# Nanobody side-chain swaps against a peptidase S24/S26 domain protein

The target was the Peptidase S24/S26A/S26B/S26C domain-containing protein from Pseudomonadota.

Target sequence: MSSCAGNEPFALQVLGNSMAPEFPDGCVIVSEPVGRLQNGSFVIAEHGGEVILRQLDRDNDRWYLKELNASYPVLEITGPQDIMGVVIQRAGHKRADRKSYL

Starting nanobody binder, numbered sequentially along the chain: QLQLVESGGGLVQAGGSLRLSCTASGSAYYMGWFRQGPGKEREFVASIIVDSGRTYYADSVKGRFTISRDNAKNTLYLQMNSLKSEDTAVYYCAASQTRWDVPIFDHWGKGTRVTVSS

The predicted pose of the binder on its target:
Amino acid sequence: MSSCAGNEPFALQVLGNSMAPEFPDGCVIVSEPVGRLQNGSFVIAEHGGEVILRQLDRDNDRWYLKELNASYPVLEITGPQDIMGVVIQRAGHKRADRKSYL
Amino acid sequence: QLQLVESGGGLVQAGGSLRLSCTASGSAYYMGWFRQGPGKEREFVASIIVDSGRTYYADSVKGRFTISRDNAKNTLYLQMNSLKSEDTAVYYCAASQTRWDVPIFDHWGKGTRVTVSS
């Protein structure tokens, strides 16, 4: 049904404010399925049957996903297998809001 | 399998108008338009949340383009007014069938070409 072609980047739209101000409501981001995972990378993950945008926070062998708007608890995941992609570009409503995360 | 078929592209003089259509073969929660101009990366144009009707626009088209949807016909529209040569592109319909806070546009049409002559 849904088909992410291999290593092709994919476009997403952020809804809501959980990752504001870095990713405001309505901003479009581009992610790639195989990207560099570093501490602080912004990632697209599948958790509890939902697709979410979070910041990766690694502590040795432990993997945490956090919201930038700190009203929610940090999620612990079992490893990189839950990560569907790494955000590589933000396209905002304005050109000045565009940003590369390469 | 959701299929998206665009139509309405063509050649138009600067300042003119076109209306693009996209007919969907099934339900989607989020639909939108992207475009790719010559030598450029694909860029966001507009989107709509199907059930609430909330819309989003790129700044470059705000005030000139209007996204809308006819739910009975399962058809997405893009009304493009005050066209500029910079609007020349292949326009793609895109959709997400899942109801997520970060919808992935994972269904794409083949595109319809719009050429704006100066």
């Amino acid at each position: 049904m849904s088909s992410c072609a291999g290593n092709e980047p994919f476009a997403l739209q952020v809804l809501g404010n959980s990752m504001a101000p870095e990713f405001p409501d309505g901003c479009v981001i581009v992610s790639e399925p195989v990207g560099r995972l570093q501490n602080g990378s912004f990632v697209i993950a599948e958790h509890g049957g939902e697709v979410i945008l979070r910041q990766l926070d690694r502590d040795n062998d432990r993997w945490y996903l956090k919201e930038l708007n700190a009203s929610y608890p940090v999620l612990e995941i079992t490893g990189p297998q839950d990560i569907m992609g790494v955000v590589i570009q933000r396209a905002g409503h304005k050109r000045a809001d565009r940003k590369s995360y390469l | 399998q959701l299929q998206l078929v665009e139509s309405g592209g063509g050649l138009v003089q600067a300042g003119g108008s076109l209306r693009l259509s996209c007919t969907a073969s099934g339900s989607a929660y989020y639909m939108g338009w992207f475009r790719q101009g010559p030598g450029k990366e694909r860029e966001f144009v507009a989107s709509i949340i199907v059930d609430s009707g909330r819309t989003y626009y790129a700044d470059s088209v705000k005030g000139r383009f209007t996204i809308s949807r006819d739910n009975a016909k399962n058809t997405l529209y893009l009304q493009m007014n005050s066209l500029k040569s910079e609007d020349t592109a292949v326009y793609y319909c895109a959709a997400s069938q899942t109801r997520w806070d970060v919808p992935i546009f994972d269904h794409w049409g083949k595109g319809t070409r719009v050429t704006v002559s100066s």

All structures and outcomes came from computational predictions, and none was measured.

## 1. Tyr30Asn

In this model, Tyr30Asn appeared to leave the binder better at binding the target. The tyrosine had rested against target Leu15, whereas asparagine hydrogen-bonded to target Gln13, and binder Asp59 gained a hydrogen bond to target His93. A small amide probably suited the nearby glutamine better than a bulky ring. This candidate became the running best.

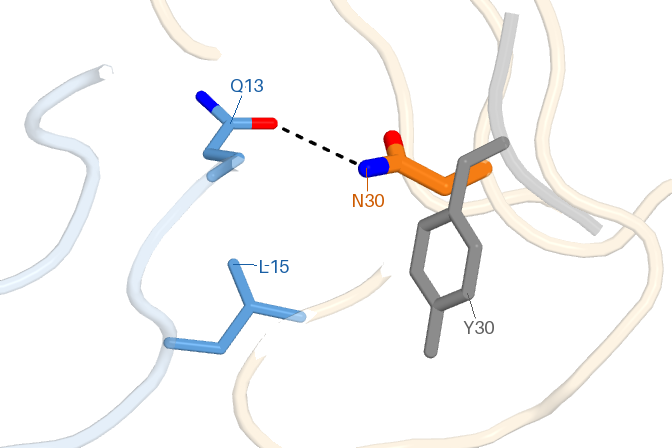
Tyr30Asn beside target Gln13 and Leu15, with the old side chain gray, the new one orange and target residues blue. The close-ups each come from a single predicted structure, whose polar contacts are dashed; the description keeps to bonds found in a majority of the models.

## 2. Trp100Gly

Incorporating Trp100Gly was predicted to boost affinity. Tryptophan had lain against target Glu50 and Val51, which glycine only grazed. However, binder Thr98 now touched target Val51, and binder Arg99 and Asp101 formed backbone hydrogen bonds with it. Less bulk and more flexibility may have let the loop settle along this target strand. The swap was carried forward.

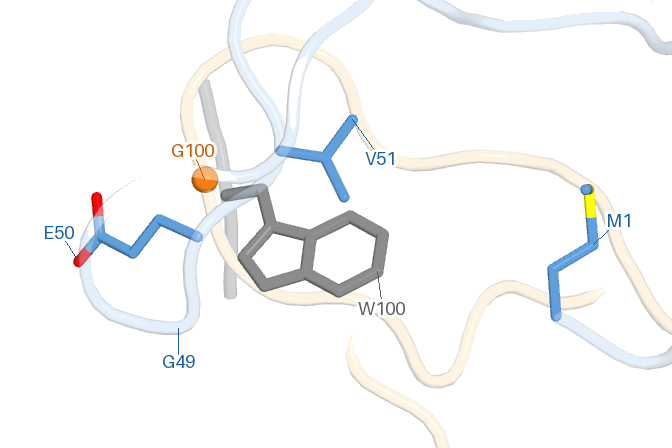
Trp100Gly near target Gly49, Glu50 and Val51.

## 3. Tyr56Gly

Introducing Tyr56Gly greatly decreased the binder's predicted affinity. Tyrosine had covered target Leu15, Asp25 and Gly26 and hydrogen-bonded to that aspartate. The variant could not be placed reliably, plausibly because glycine offered neither a ring nor a hydroxyl. Tyrosine was retained.

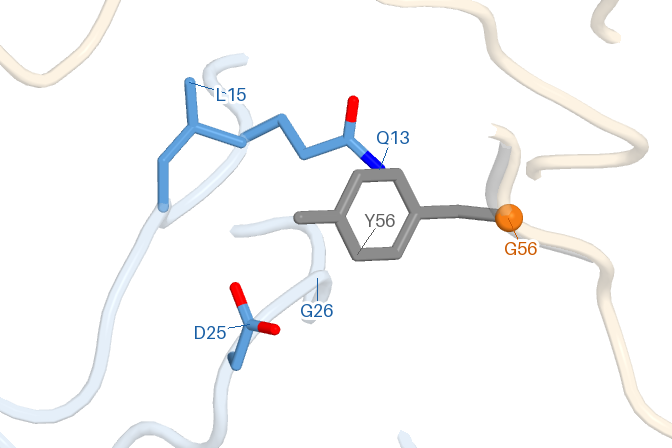
Tyr56Gly overlaid on the running best's pose, with target Gln13, Leu15, Asp25 and Gly26.

## 4. Val102Thr

Introduced into this binder, Val102Thr was a predicted improvement for binding. Threonine preserved valine's contacts with target Leu12, Val14, Ile52 and Leu53, along with its backbone bond to target Val51. Both it and binder Asp101 gained hydrogen bonds to the backbone of target Leu53. Being nearly valine's shape, threonine apparently filled the same hydrophobic site while satisfying a polar backbone group. The swap joined the running best.

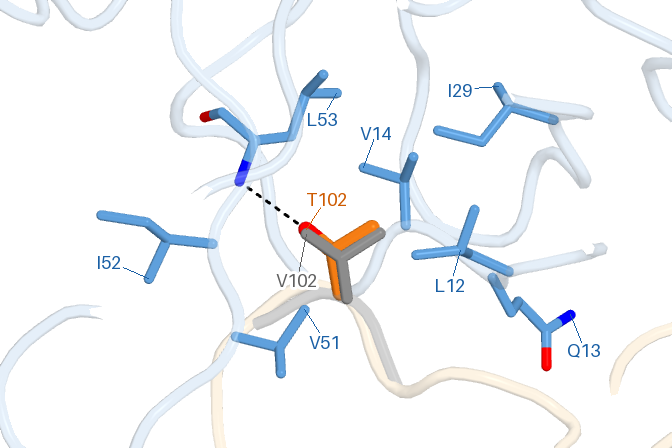
Val102Thr among target Leu12, Val14, Val51, Ile52 and Leu53.

## 5. Arg99Val

According to the prediction, the Arg99Val variant bound far worse than the running best. Arginine had been linked to target Val51 backbone to backbone, and the variant had no dependable binding position. Valine could in principle make the same bond, so the contacts did not explain the loss. Arginine stayed.

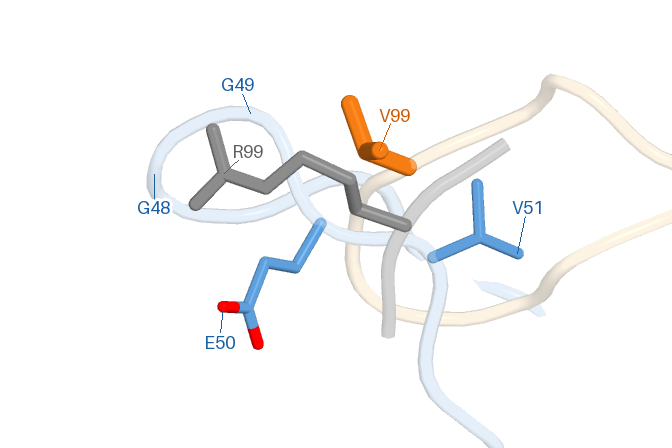
Arg99Val superimposed on the running best's pose, beside target Gly48, Gly49, Glu50 and Val51.

## 6. Ile104Trp

Following Ile104Trp, the modelled complex was less stable. Isoleucine had nestled against target Phe10, Leu12 and Val51. Tryptophan kept the first two but exchanged Val51 for target Met84. Elsewhere, binder Phe44 and Ser60 gained contacts, while binder Asp59 lost target Lys94. The large ring probably fitted this hydrophobic patch less neatly, and the swap was dropped.

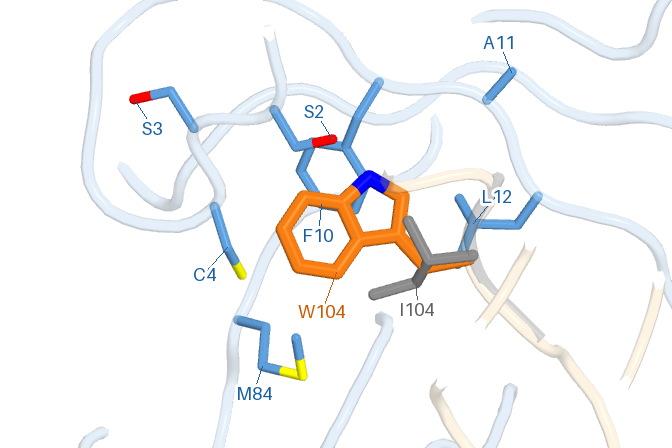
Ile104Trp with target Phe10, Ala11, Leu12 and Met84.

## 7. Asp101Tyr

In this model, Asp101Tyr appeared to leave the binder much worse at binding. Aspartate had formed a salt bridge with target Arg54, touched target Ile52 and hydrogen-bonded to the target backbone at Leu15, Val51 and Leu53. No trustworthy arrangement emerged for tyrosine, suggesting that a large neutral ring could not sustain this network. Aspartate was kept.

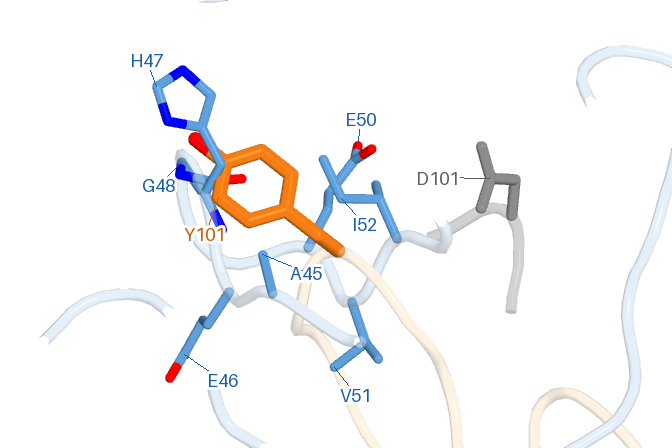
Asp101Tyr laid onto the running best's pose, near target Glu50, Val51 and Ile52.

## 8. Ile104Asp

Incorporating Ile104Asp was expected to reduce affinity sharply. The variant's placement was uncertain, but aspartate in isoleucine's spot would have faced target Phe10, Leu12 and Val51. Burying a charge among those nonpolar side chains was likely costly. The running best stood.

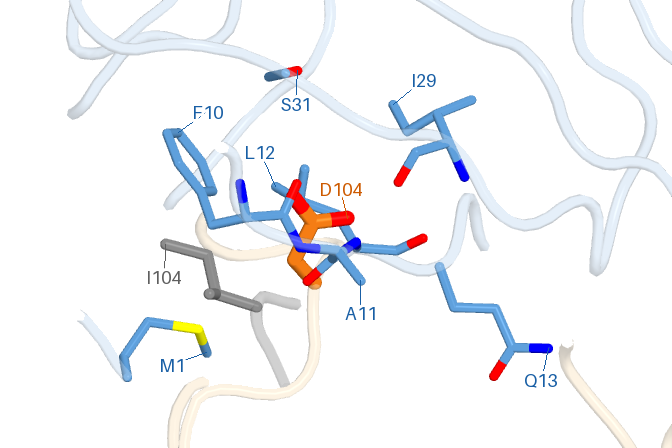
Ile104Asp overlaid on the running best's pose, with target Phe10, Ala11 and Leu12.

## 9. Ile104Asn

Introducing Ile104Asn greatly decreased computed affinity. Asparagine still reached target Phe10 and Leu12 but not Val51. Binder Asp101 lost its bond to target Leu53, and binder Thr102 lost touch with target Ile52. Although binder Tyr56 and Ser60 added contacts, binder Asp59 approached the like-charged target Asp97. Even an uncharged polar group seemed ill-suited to this patch, so isoleucine remained.

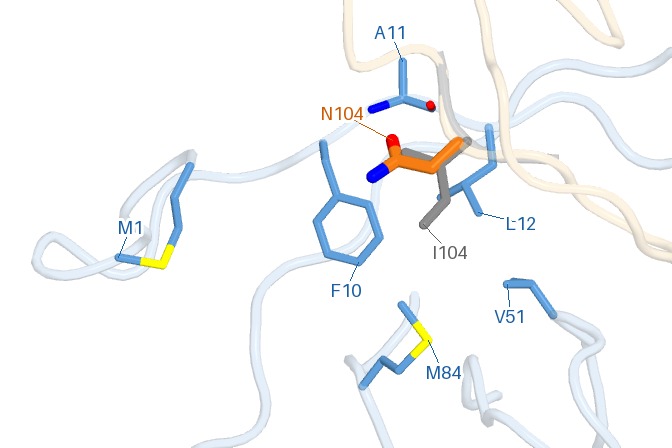
Ile104Asn beside target Phe10, Leu12, Val51 and Met84.

## 10. Arg54Tyr

In this binder, Arg54Tyr was a major setback for predicted binding. The arginine's salt bridge to target Asp25 disappeared, and the nanobody docked differently, with tyrosine hydrogen-bonding to target Asp57 and also touching target Asp59, Tyr64 and Val74. The charge pair may have helped fix the original orientation. The swap was discarded.

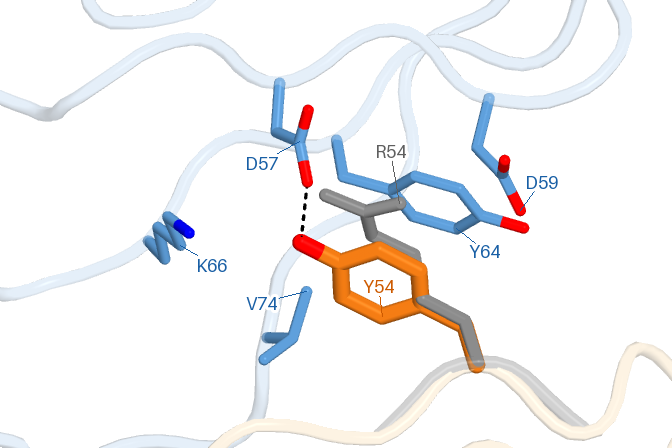
Arg54Tyr with the earlier binder laid onto the new pose, near target Asp57, Asp59, Tyr64 and Val74.

## 11. Asp101Ser

According to the prediction, the Asp101Ser variant bound far worse than the running best. It yielded no reliable complex to inspect. Serine, though small and polar, could not reproduce the salt bridge to target Arg54. Taken with the tyrosine result, this pointed to a need for the carboxylate, and aspartate stayed.

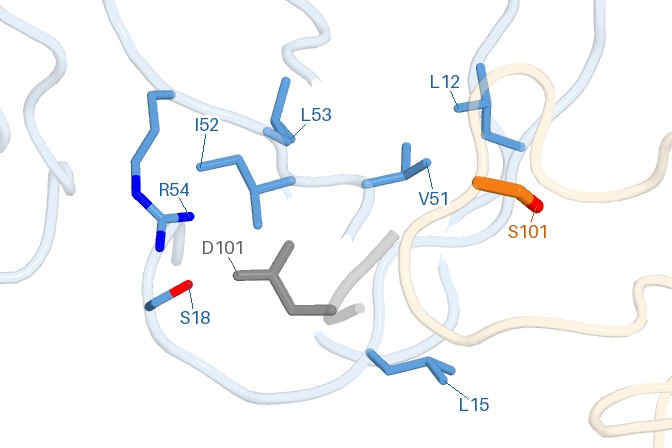
Asp101Ser superimposed on the running best's pose, with target Leu15, Val51, Ile52, Leu53 and Arg54.

## 12. Thr102Leu

Following Thr102Leu, the complex was predicted to be less stable. Leucine kept the hydrophobic contacts and added target Ile44 and Val51, but gave up threonine's hydrogen bonds to target Val51 and Leu53. Binder Arg99 and Asp101 also lost their backbone bonds to target Val51. The extra bulk seemingly disturbed the loop's pairing with the strand, so threonine was retained.

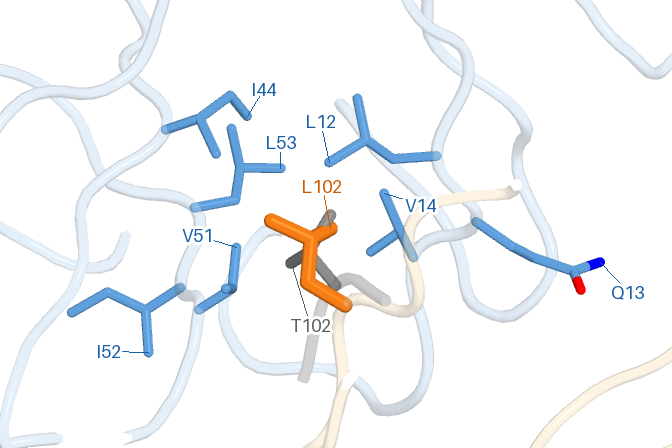
Thr102Leu among target Leu12, Val14, Ile44, Val51, Ile52 and Leu53.

## 13. Tyr56Gln

In this model, Tyr56Gln appeared to make binding much weaker. Tyrosine had contacted target Leu15, Asp25, Gly26 and His93. Glutamine touched only the glycine and did not inherit the hydrogen bond to the aspartate. A flexible amide apparently could not replace the broad ring and its hydroxyl. The candidate was set aside.

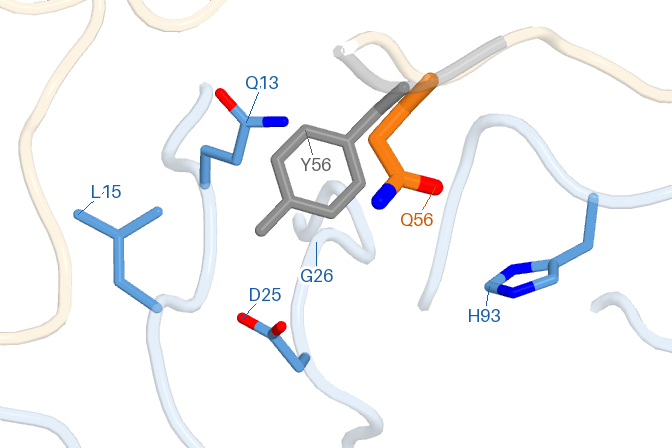
Tyr56Gln near target Leu15, Asp25, Gly26 and His93.

## 14. Phe105His

Incorporating Phe105His was predicted to reduce affinity severely. Phenylalanine had lain along target Ala11, Leu12 and Gln13, with a backbone hydrogen bond to the alanine. The variant could not be positioned with confidence. Histidine's smaller, more polar ring perhaps covered this strand poorly, and phenylalanine was kept.

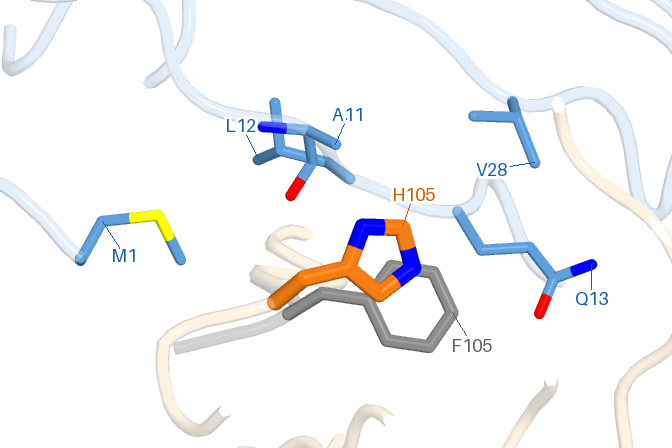
Phe105His overlaid on the running best's pose, beside target Ala11, Leu12, Gln13 and Val28.

## 15. Thr98Met

Introducing Thr98Met greatly decreased modelled affinity. Methionine maintained threonine's contact with target Val51 and also reached target Glu46, while binder Asp59 lost contact with target Lys94. These modest changes did not account for so large a drop. The swap was not carried forward.

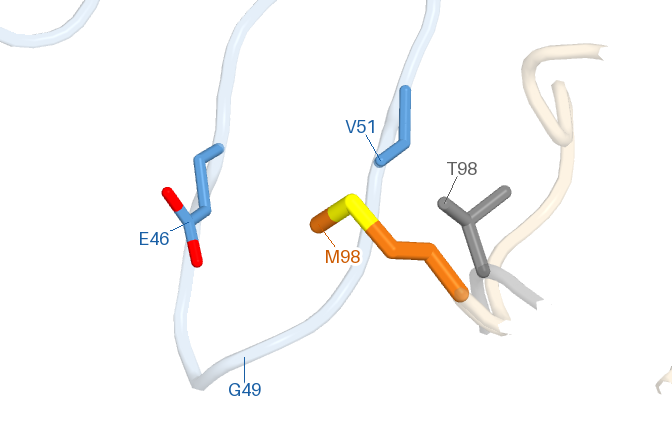
Thr98Met with target Glu46, Gly49 and Val51.

## 16. Ile104Pro

Introduced into this binder, Ile104Pro was a large predicted setback. No credible binding geometry emerged. Proline probably could not span target Phe10, Leu12 and Val51 as isoleucine had, and its ring may have distorted the neighbouring backbone bonds. The running best was unchanged.

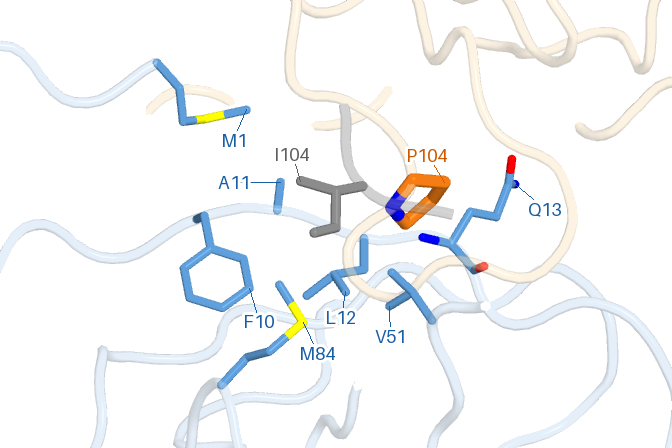
Ile104Pro laid onto the running best's pose, near target Phe10, Leu12 and Val51.

## The resulting design and the target's preferences

The overall best was candidate 4, carrying Tyr30Asn+Trp100Gly+Val102Thr. It was predicted to bind far better than the starting nanobody, and its interface was modelled with confidence.

Final sequence: QLQLVESGGGLVQAGGSLRLSCTASGSAYNMGWFRQGPGKEREFVASIIVDSGRTYYADSVKGRFTISRDNAKNTLYLQMNSLKSEDTAVYYCAASQTRGDTPIFDHWGKGTRVTVSS

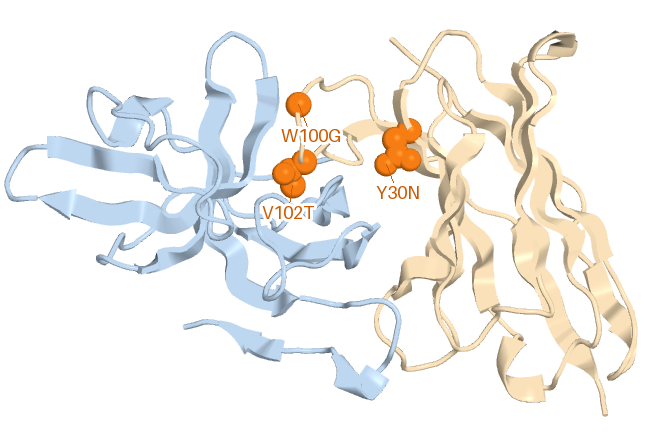
The whole final complex, with the target pale blue, the binder pale orange and side chains that differ from the start as orange spheres.

The predictions favored a binder whose residues 98 to 105 lay closely along the target strands around Leu12 and Val51, secured by backbone hydrogen bonds. Within that binder loop, they preferred tiny glycine at 100, negatively charged aspartate at 101 facing target Arg54, and compact, hydroxyl-bearing threonine at 102. Hydrophobic isoleucine suited 104, and phenylalanine suited 105. Binder Thr98 and Arg99 each outperformed the one alternative tried, for unclear reasons.

Outside that loop, the predictions favored binder Asn30 opposite target Gln13, with the positive charge of binder Arg54 and the ring and hydroxyl of binder Tyr56 both engaging target Asp25. In the binder, they argued against extra bulk at 100, 102 or 104, polar residues or proline at 104, histidine at 105, loss of charge at 54 or 101, and removal of the ring at 56.